Changes to a nanobody modelled against a YbjN domain-containing protein

The target is a YbjN domain-containing protein from unclassified Olsenella, possibly a single domain of it: MTIKSSGATPLDGLTLGQGGTAFAPCDDDSSYAYYERAGAGCSVIYEQGDDHPYLRFSPNWMLPEGARDRRAWQRFVFGLEDDRALELRVDFSDGEVRYFYSGTPLEELDDIERSIDEGVEFVTSLYPDVVRFVGEQLAPA

The starting nanobody, numbered sequentially along its chain rather than by an antibody scheme, is: QVQLVESGGGLVQAGGSLRLSCAASGFTFPIPYIAWYRQAPGKEREWVAAILPAFNEIKYADSVKGRFTISRDNAKNTVYLQMNSLKPEDTAVYYCYVISRGGYWGQGTQVTVSA

Folding the sequences together gives this model.
Amino acid sequence: MTIKSSGATPLDGLTLGQGGTAFAPCDDDSSYAYYERAGAGCSVIYEQGDDHPYLRFSPNWMLPEGARDRRAWQRFVFGLEDDRALELRVDFSDGEVRYFYSGTPLEELDDIERSIDEGVEFVTSLYPDVVRFVGEQLAPA
Amino acid sequence: QVQLVESGGGLVQAGGSLRLSCAASGFTFPIPYIAWYRQAPGKEREWVAAILPAFNEIKYADSVKGRFTISRDNAKNTVYLQMNSLKPEDTAVYYCYVISRGGYWGQGTQVTVSA
Repeated sequence: MTIKSSGATPLDGLTLGQGGTAFAPCDDDSSYAYYERAGAGCSVIYEQGDDHPYLRFSPNWMLPEGARDRRAWQRFVFGLEDDRALELRVDFSDGEVRYFYSGTPLEELDDIERSIDEGVEFVTSLYPDVVRFVGEQLAPA
Repeated sequence: QVQLVESGGGLVQAGGSLRLSCAASGFTFPIPYIAWYRQAPGKEREWVAAILPAFNEIKYADSVKGRFTISRDNAKNTVYLQMNSLKPEDTAVYYCYVISRGGYWGQGTQVTVSA
């Protein structure tokens, strides 16, 4: 028998979108699920905010020290020519890549599912570009 | 043959400490979510603490902040919950839960805090 947990958000216990695990609490007002697309993994956090909920995505990519140049990263992001790339961020202290979704208010379950699938697809689709970016940063001059 | 085995539970007086362990075996994929939950008699299971490696975050429920510490030993593939300043209301069965391509629960370990 499955025992329900006390929920941090309305999403707890739900499986949303394609290829995701059931959402589980990860803070008092936040819930976590894990997704896969074509063998690439993506972690998703749903956060309830003051104005509206937010989604955060992390493909678990860690840039090596030699690829942690802020200006090079900015050029990479701009070169993607996709406005969503403006929400890609790197924690330059450890090289973690994140994507924050800050679109329209996420009030309906169908909108949340669509936004999760879109964000997961966007982030995981960038893997070849990120691999190339890292390779260029590590190549001898 | 994924397994999660909790240990370290027991009877302790209020103000005391316990360290719970959750030994993970059989996982062939990364574990991007690691959490402790607890369930007191007659109550729903509630989240206590989580490690989110993908976001470099560690989070606690308000009721345990400052008293409990979650940690992980990657070499031993083991997750810990250090519980200090225990109160009778911490009495519960404690479960570890991980996500690694699917969700997995341990069997639980009983913690009893006497007044």

All structures and effects on binding described here come from computed models of the complex, not from measurement.

Mutant 1. Y33F+L52I removes a hydroxyl from CDR1 and shifts a side-chain branch in CDR2. The starting design has no reliable placement on the target, so neither old residue has known contacts. The pair is predicted to be advantageous and becomes the baseline. Phe33 and Ile52 both rest against target Cys26 and Tyr32, and Ile52 also reaches target Ile45. They plausibly form a shared hydrophobic patch, though this mutant cannot apportion the credit.

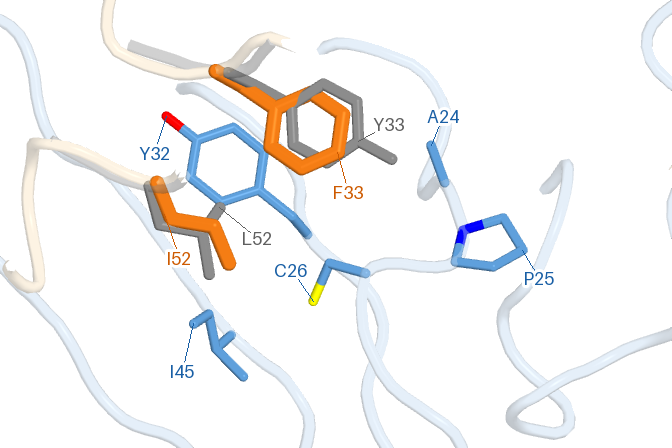
Y33F+L52I near target Cys26, Tyr32 and Ile45, with old side chains in gray, new ones in orange and target residues in blue. Only one of the repeated predictions is pictured each time, with dashes for its possible hydrogen bonds; some don't hold up in repeat predictions, and the text doesn't count them.

Mutant 2. F55M replaces a CDR2 ring that lies across target Ser43, Ile45, Arg56, Phe57 and Ser58. Predicted binding is much weaker, and the baseline stays. The complex no longer settles into a dependable arrangement. Methionine is hydrophobic too, but its flexible chain probably cannot cover these strand residues as a broad, flat ring does.

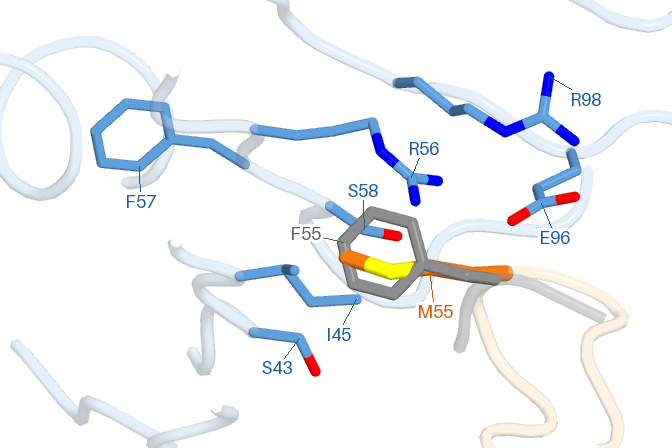
F55M with target Ser43, Ile45, Arg56, Phe57 and Ser58.

Mutant 3. F33H puts an imidazole in place of the CDR1 phenyl ring touching target Cys26 and Tyr32. The change is predicted to be severely damaging and is dropped. The nanobody's position becomes uncertain. Histidine keeps a ring, but a smaller one with polar nitrogens, which may be costly to shield from water here.

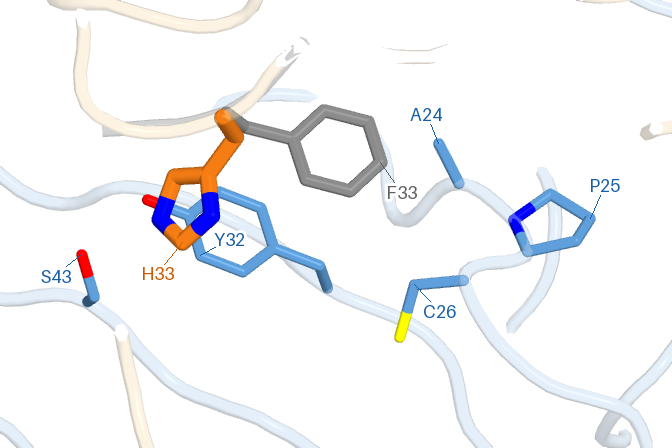
F33H laid onto the earlier design's pose, near target Ala24, Cys26 and Tyr32.

Mutant 4. E57D shortens the CDR2 glutamate that forms a salt bridge with target Arg56. This mutant scores far below the baseline and is set aside. No trustworthy binding mode remains. Since the charge is unchanged, the likely problem is reach: aspartate may bring its charge into the interface without meeting a partner.

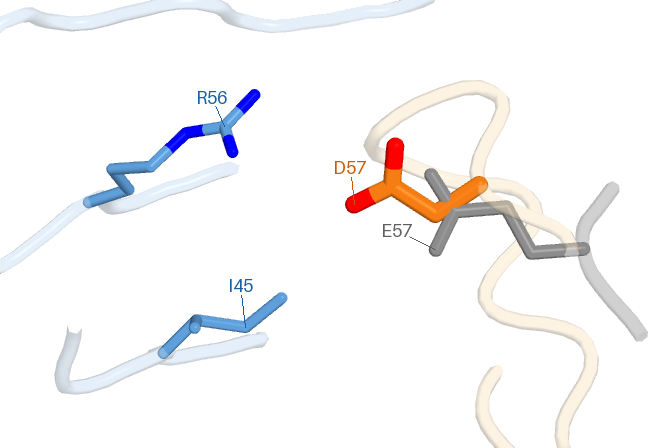
E57D beside target Ile45 and Arg56.

Mutant 5. F33Q exchanges the CDR1 ring against target Cys26 and Tyr32 for a flexible amide. Predicted affinity is much lower, so Phe33 stays. As with histidine, the model cannot place the nanobody with confidence. Both results suggest that this site prefers a nonpolar surface to hydrogen-bonding groups.

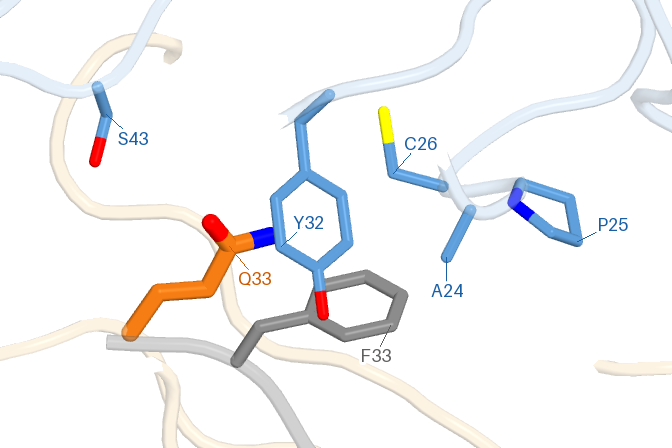
F33Q near target Ala24, Cys26 and Tyr32.

Mutant 6. G103Y adds a large side chain to CDR3, where the glycine only grazes target Thr21. The mutant is predicted to bind more weakly and is not kept. Its placement is unreliable, leaving no contacts to explain the loss. Tyrosine may crowd the interface edge, or the loop may need glycine's backbone freedom.

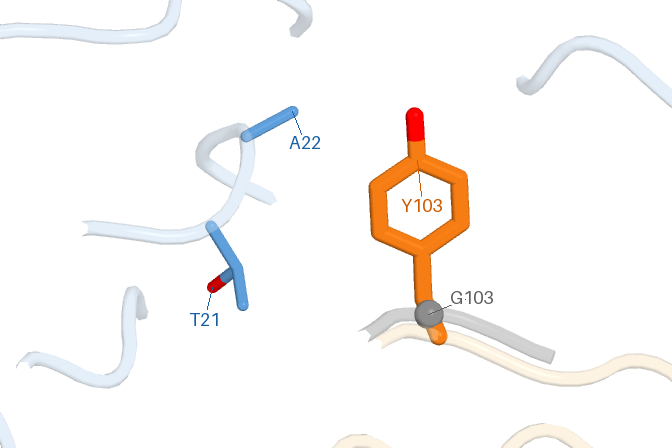
G103Y beside target Thr21 and Ala22.

Mutant 7. F29S makes a bulky CDR1 residue small and polar, at a position with no persistent target contact. Predicted affinity is higher, and this becomes the baseline. Ser29 makes no lasting contact either, so direct interactions do not explain the gain. An effect on the shape of CDR1 is one possibility.

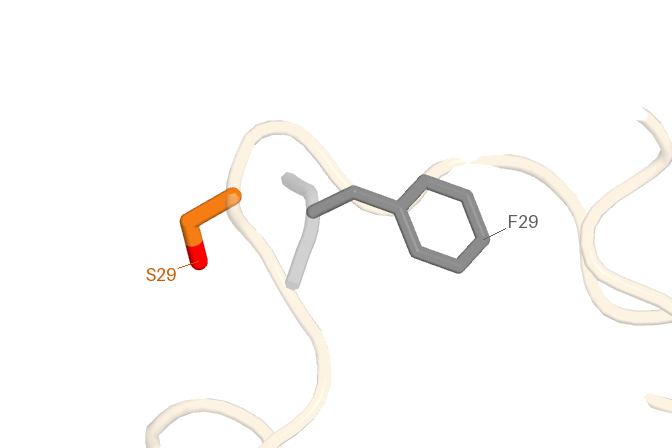
F29S with the old binder laid onto the new pose and no target residue close enough to draw.

Mutant 8. P53V replaces a CDR2 proline that makes no consistent contact with the target. The mutant is predicted to bind more tightly and takes over as the baseline. Val53 just brushes target Asn60, which seems too little to account for the result. Removing proline's backbone constraint may help neighboring Ile52 and Phe55 to settle.

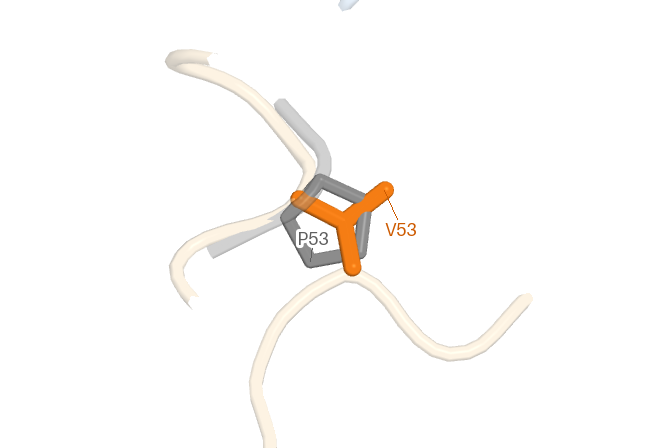
P53V, with no target residue close enough to draw.

Mutant 9. P32K+F33Y alters adjacent CDR1 residues: Pro32 touches target Tyr34, and Phe33 touches target Cys26 and Tyr32. Predicted binding is far weaker, and neither change is kept. Lys32 contacts target Tyr32 and Tyr34. Tyr33 keeps the old ring's partners, adds target Ala24 and Pro25, and hydrogen-bonds to the Pro25 backbone. Nanobody Ala54 and Phe55 also gain target Tyr32, and nanobody Lys59 gains Cys26. However, nanobody Tyr37 loses its own hydrogen bond to the Pro25 backbone, Ala50 leaves Cys26, and Ile52 leaves target Ile45. The new contacts seem to come at the expense of a better overall fit, though neither change can be blamed individually here.

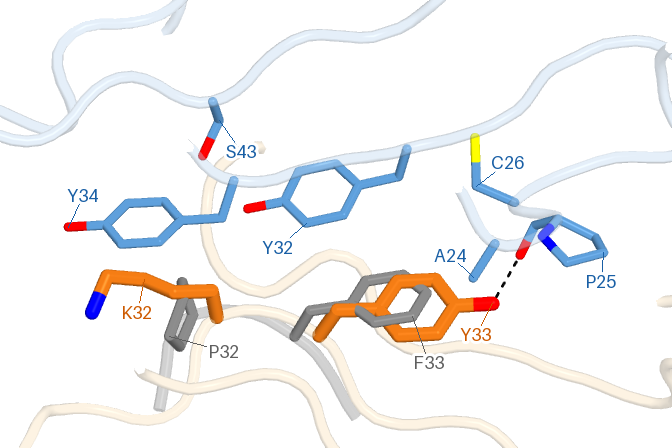
P32K+F33Y with target Ala24, Pro25, Cys26, Tyr32 and Tyr34.

Mutant 10. F33Y alone restores the hydroxyl to the ring that meets target Cys26 and Tyr32. It scores far below the baseline, which keeps Phe33. The model finds no convincing placement. The hydroxyl is thus enough to cause a large predicted loss, perhaps because it is hard to accommodate without disturbing nearby contacts. This also suggests that Y33F contributed to the gain in mutant 1.

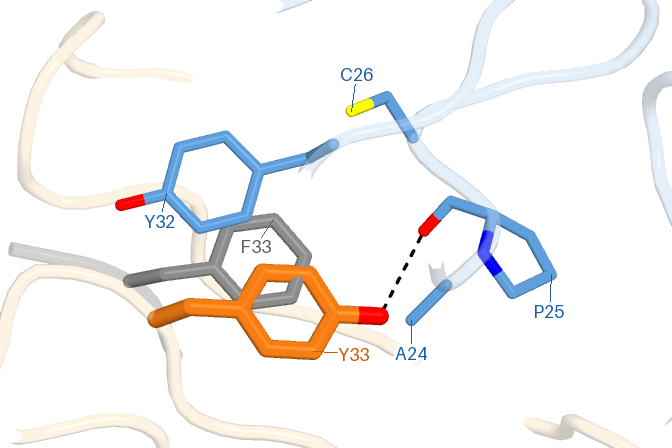
F33Y near target Ala24, Pro25, Cys26 and Tyr32.

Mutant 11. N56R lengthens and charges a CDR2 residue that hydrogen-bonds to target Asp94. The change is predicted to be tolerated, with no clear gain, and the baseline stands. The nanobody's Arg56 lies against Asp94 and forms salt bridges with it and target Glu96, but also approaches target Arg98. Repulsion there, along with the cost of ordering a long side chain, may offset the attraction.

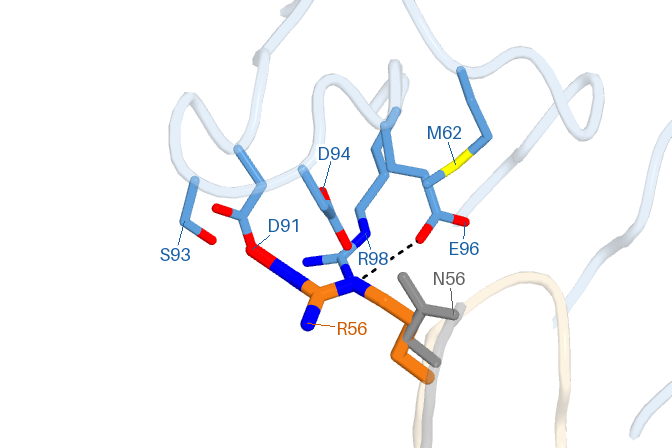
N56R among target Asp94, Glu96 and Arg98.

Mutant 12. P32L places a larger hydrophobic residue where the CDR1 proline meets target Tyr34. Predicted affinity is lower, so the change is discarded. Leu32 keeps Tyr34 and adds target Asn60, while nanobody Phe33 gains target Ala24 and nanobody Trp105 gains target Met1. These extra contacts do not explain the loss, although a purely nonpolar side chain may be a poor match for the polar groups nearby.

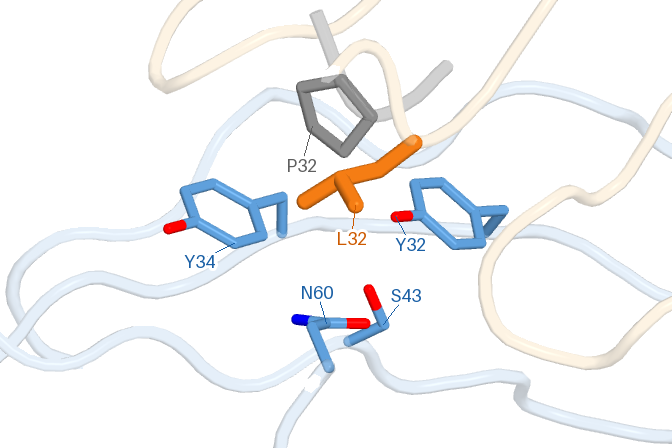
P32L near target Tyr32, Tyr34 and Asn60.

Mutant 13. P32S puts a small polar residue in place of the same proline against target Tyr34. Predicted binding is essentially unchanged, and the baseline retains Pro32. Ser32 gives up the Tyr34 contact and hydrogen-bonds to target Tyr32 instead. The two interactions appear to be of similar worth.

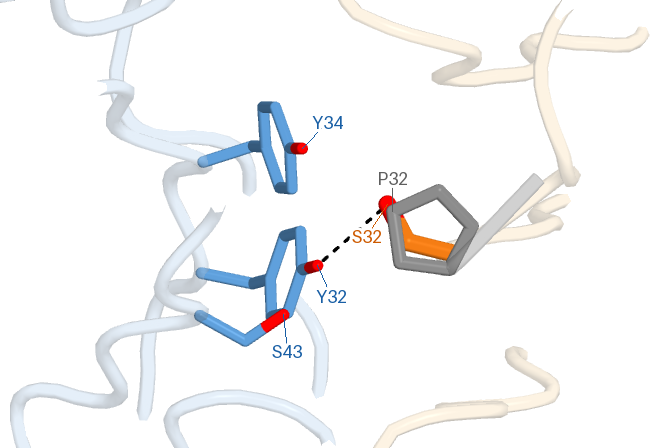
P32S beside target Tyr32 and Tyr34.

Mutant 14. F55N swaps the CDR2 ring for a short amide. In this baseline Phe55 covers target Ser43, Ile45, Arg56, Phe57, Ser58 and Arg98, and its backbone hydrogen-bonds to target Glu96. The change is predicted to be highly damaging and is not adopted. Asn55 only skims Ile45, Arg56, Ser58 and Glu96, and nanobody Ala54 loses its backbone hydrogen bond to target Ser58. Taken with the methionine result, this suggests that the ring both fills the site and steadies the loop.

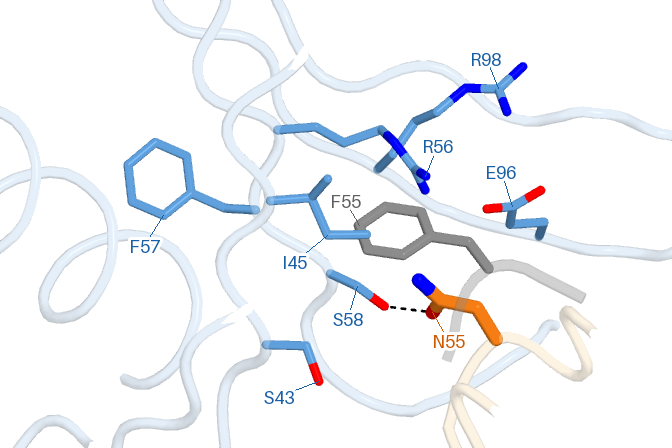
F55N with target Ile45, Arg56, Phe57, Ser58, Glu96 and Arg98.

Mutant 15. P32H+N56R changes the CDR1 proline touching target Tyr34 and the CDR2 asparagine bonded to target Asp94. The pair scores above the baseline, and both changes are carried forward. His32 lies against Tyr34 and also hydrogen-bonds to it. The nanobody's Arg56 makes only glancing contact with target Met62, Asp94 and Glu96, and nanobody Ala54 loses its backbone bond to target Ser58. Because N56R alone was neutral, histidine's combination of ring contact and hydrogen bonding is the likelier source of the gain, although the changes may depend on each other.

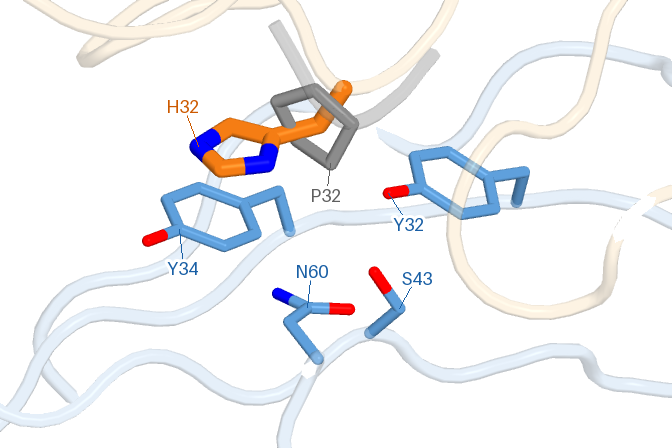
The P32H change near target Tyr32, Tyr34 and Asn60.

Mutant 16. E57R reverses the charge of the CDR2 residue that forms a salt bridge with target Arg56. Predicted binding is stronger, making this the new baseline. Arg57 runs along target Ile45 and pairs with target Glu47, despite staying near the positive target Arg56. Nanobody Phe33 gains target Ala24, while Phe55 regains its backbone bond to target Glu96 and leaves target Ser43. With oppositely charged partners available, either glutamate or arginine can form a salt bridge here. Length probably matters more than sign, which would also explain the aspartate result.

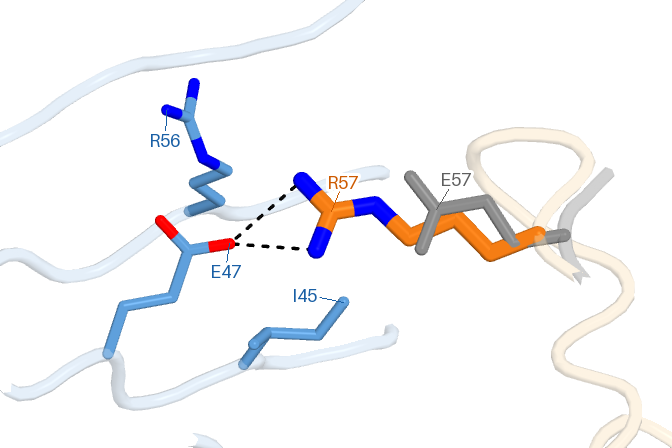
E57R among target Ile45, Glu47 and Arg56.

Mutant 17. H32L+F33D replaces the CDR1 histidine that touches and hydrogen-bonds to target Tyr34, and the phenylalanine against target Ala24, Cys26 and Tyr32. The mutant is predicted to bind far more weakly, and the baseline stays. No dependable complex emerges. Leucine cannot make the side-chain hydrogen bond, and aspartate puts a charge on a largely nonpolar patch. Either could contribute, and their effects are not separated.

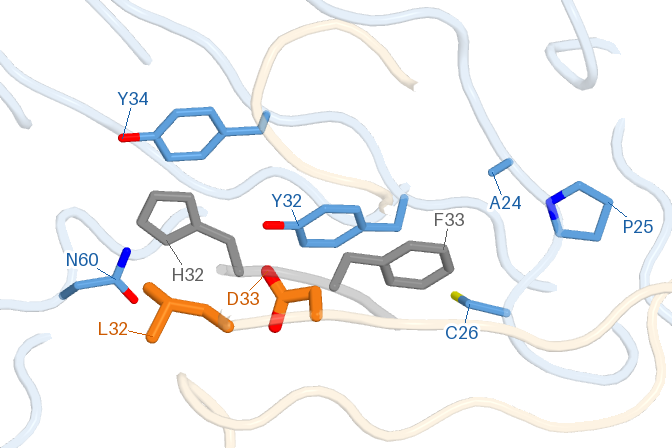
H32L+F33D laid onto the earlier design's pose, near target Ala24, Cys26, Tyr32 and Tyr34.

The best design overall is mutant 16, which carries F29S+P32H+Y33F+L52I+P53V+N56R+E57R. It has a confidently modelled interface and scores far above the start. Its sequence is: QVQLVESGGGLVQAGGSLRLSCAASGFTSPIHFIAWYRQAPGKEREWVAAIIVAFRRIKYADSVKGRFTISRDNAKNTVYLQMNSLKPEDTAVYYCYVISRGGYWGQGTQVTVSA

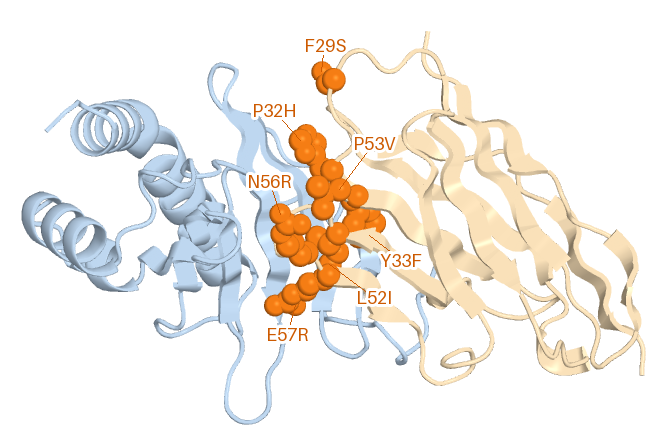
The whole final complex, with the target in pale blue, the nanobody in pale orange and side chains that differ from the start as orange spheres.

Against this target, the predictions favor a hydrophobic center built on nanobody Phe33, Ile52 and Phe55. Phe33 and Ile52 cover target Cys26 and Tyr32, while Phe55 spans target Ile45, Arg56, Phe57, Ser58 and Arg98. Around this center, they favor a polar ring at nanobody position 32 for target Tyr34, and a long charged side chain at 57, best of those tried being arginine reaching target Glu47. The nanobody's Arg56 ends up paired with target Asp94, though it shows no benefit alone. Serine at 29 and valine at 53 appear to help indirectly.

Contacts that were never varied complete the modelled interface. The nanobody's framework residues Tyr37 and Trp47 hold the target's Pro25 to Asp27 stretch, its Ile99 meets target Thr21, Tyr32 and Tyr34, and its Lys59 and Arg101 pair with target Asp27 and Glu36, respectively.

The predictions disfavor polar groups at nanobody position 33, even a single added hydroxyl, as well as loss of the ring at 55, a short acid at 57, leucine at 32 and tyrosine in place of Gly103. They favor keeping the central fit intact over simply adding contacts.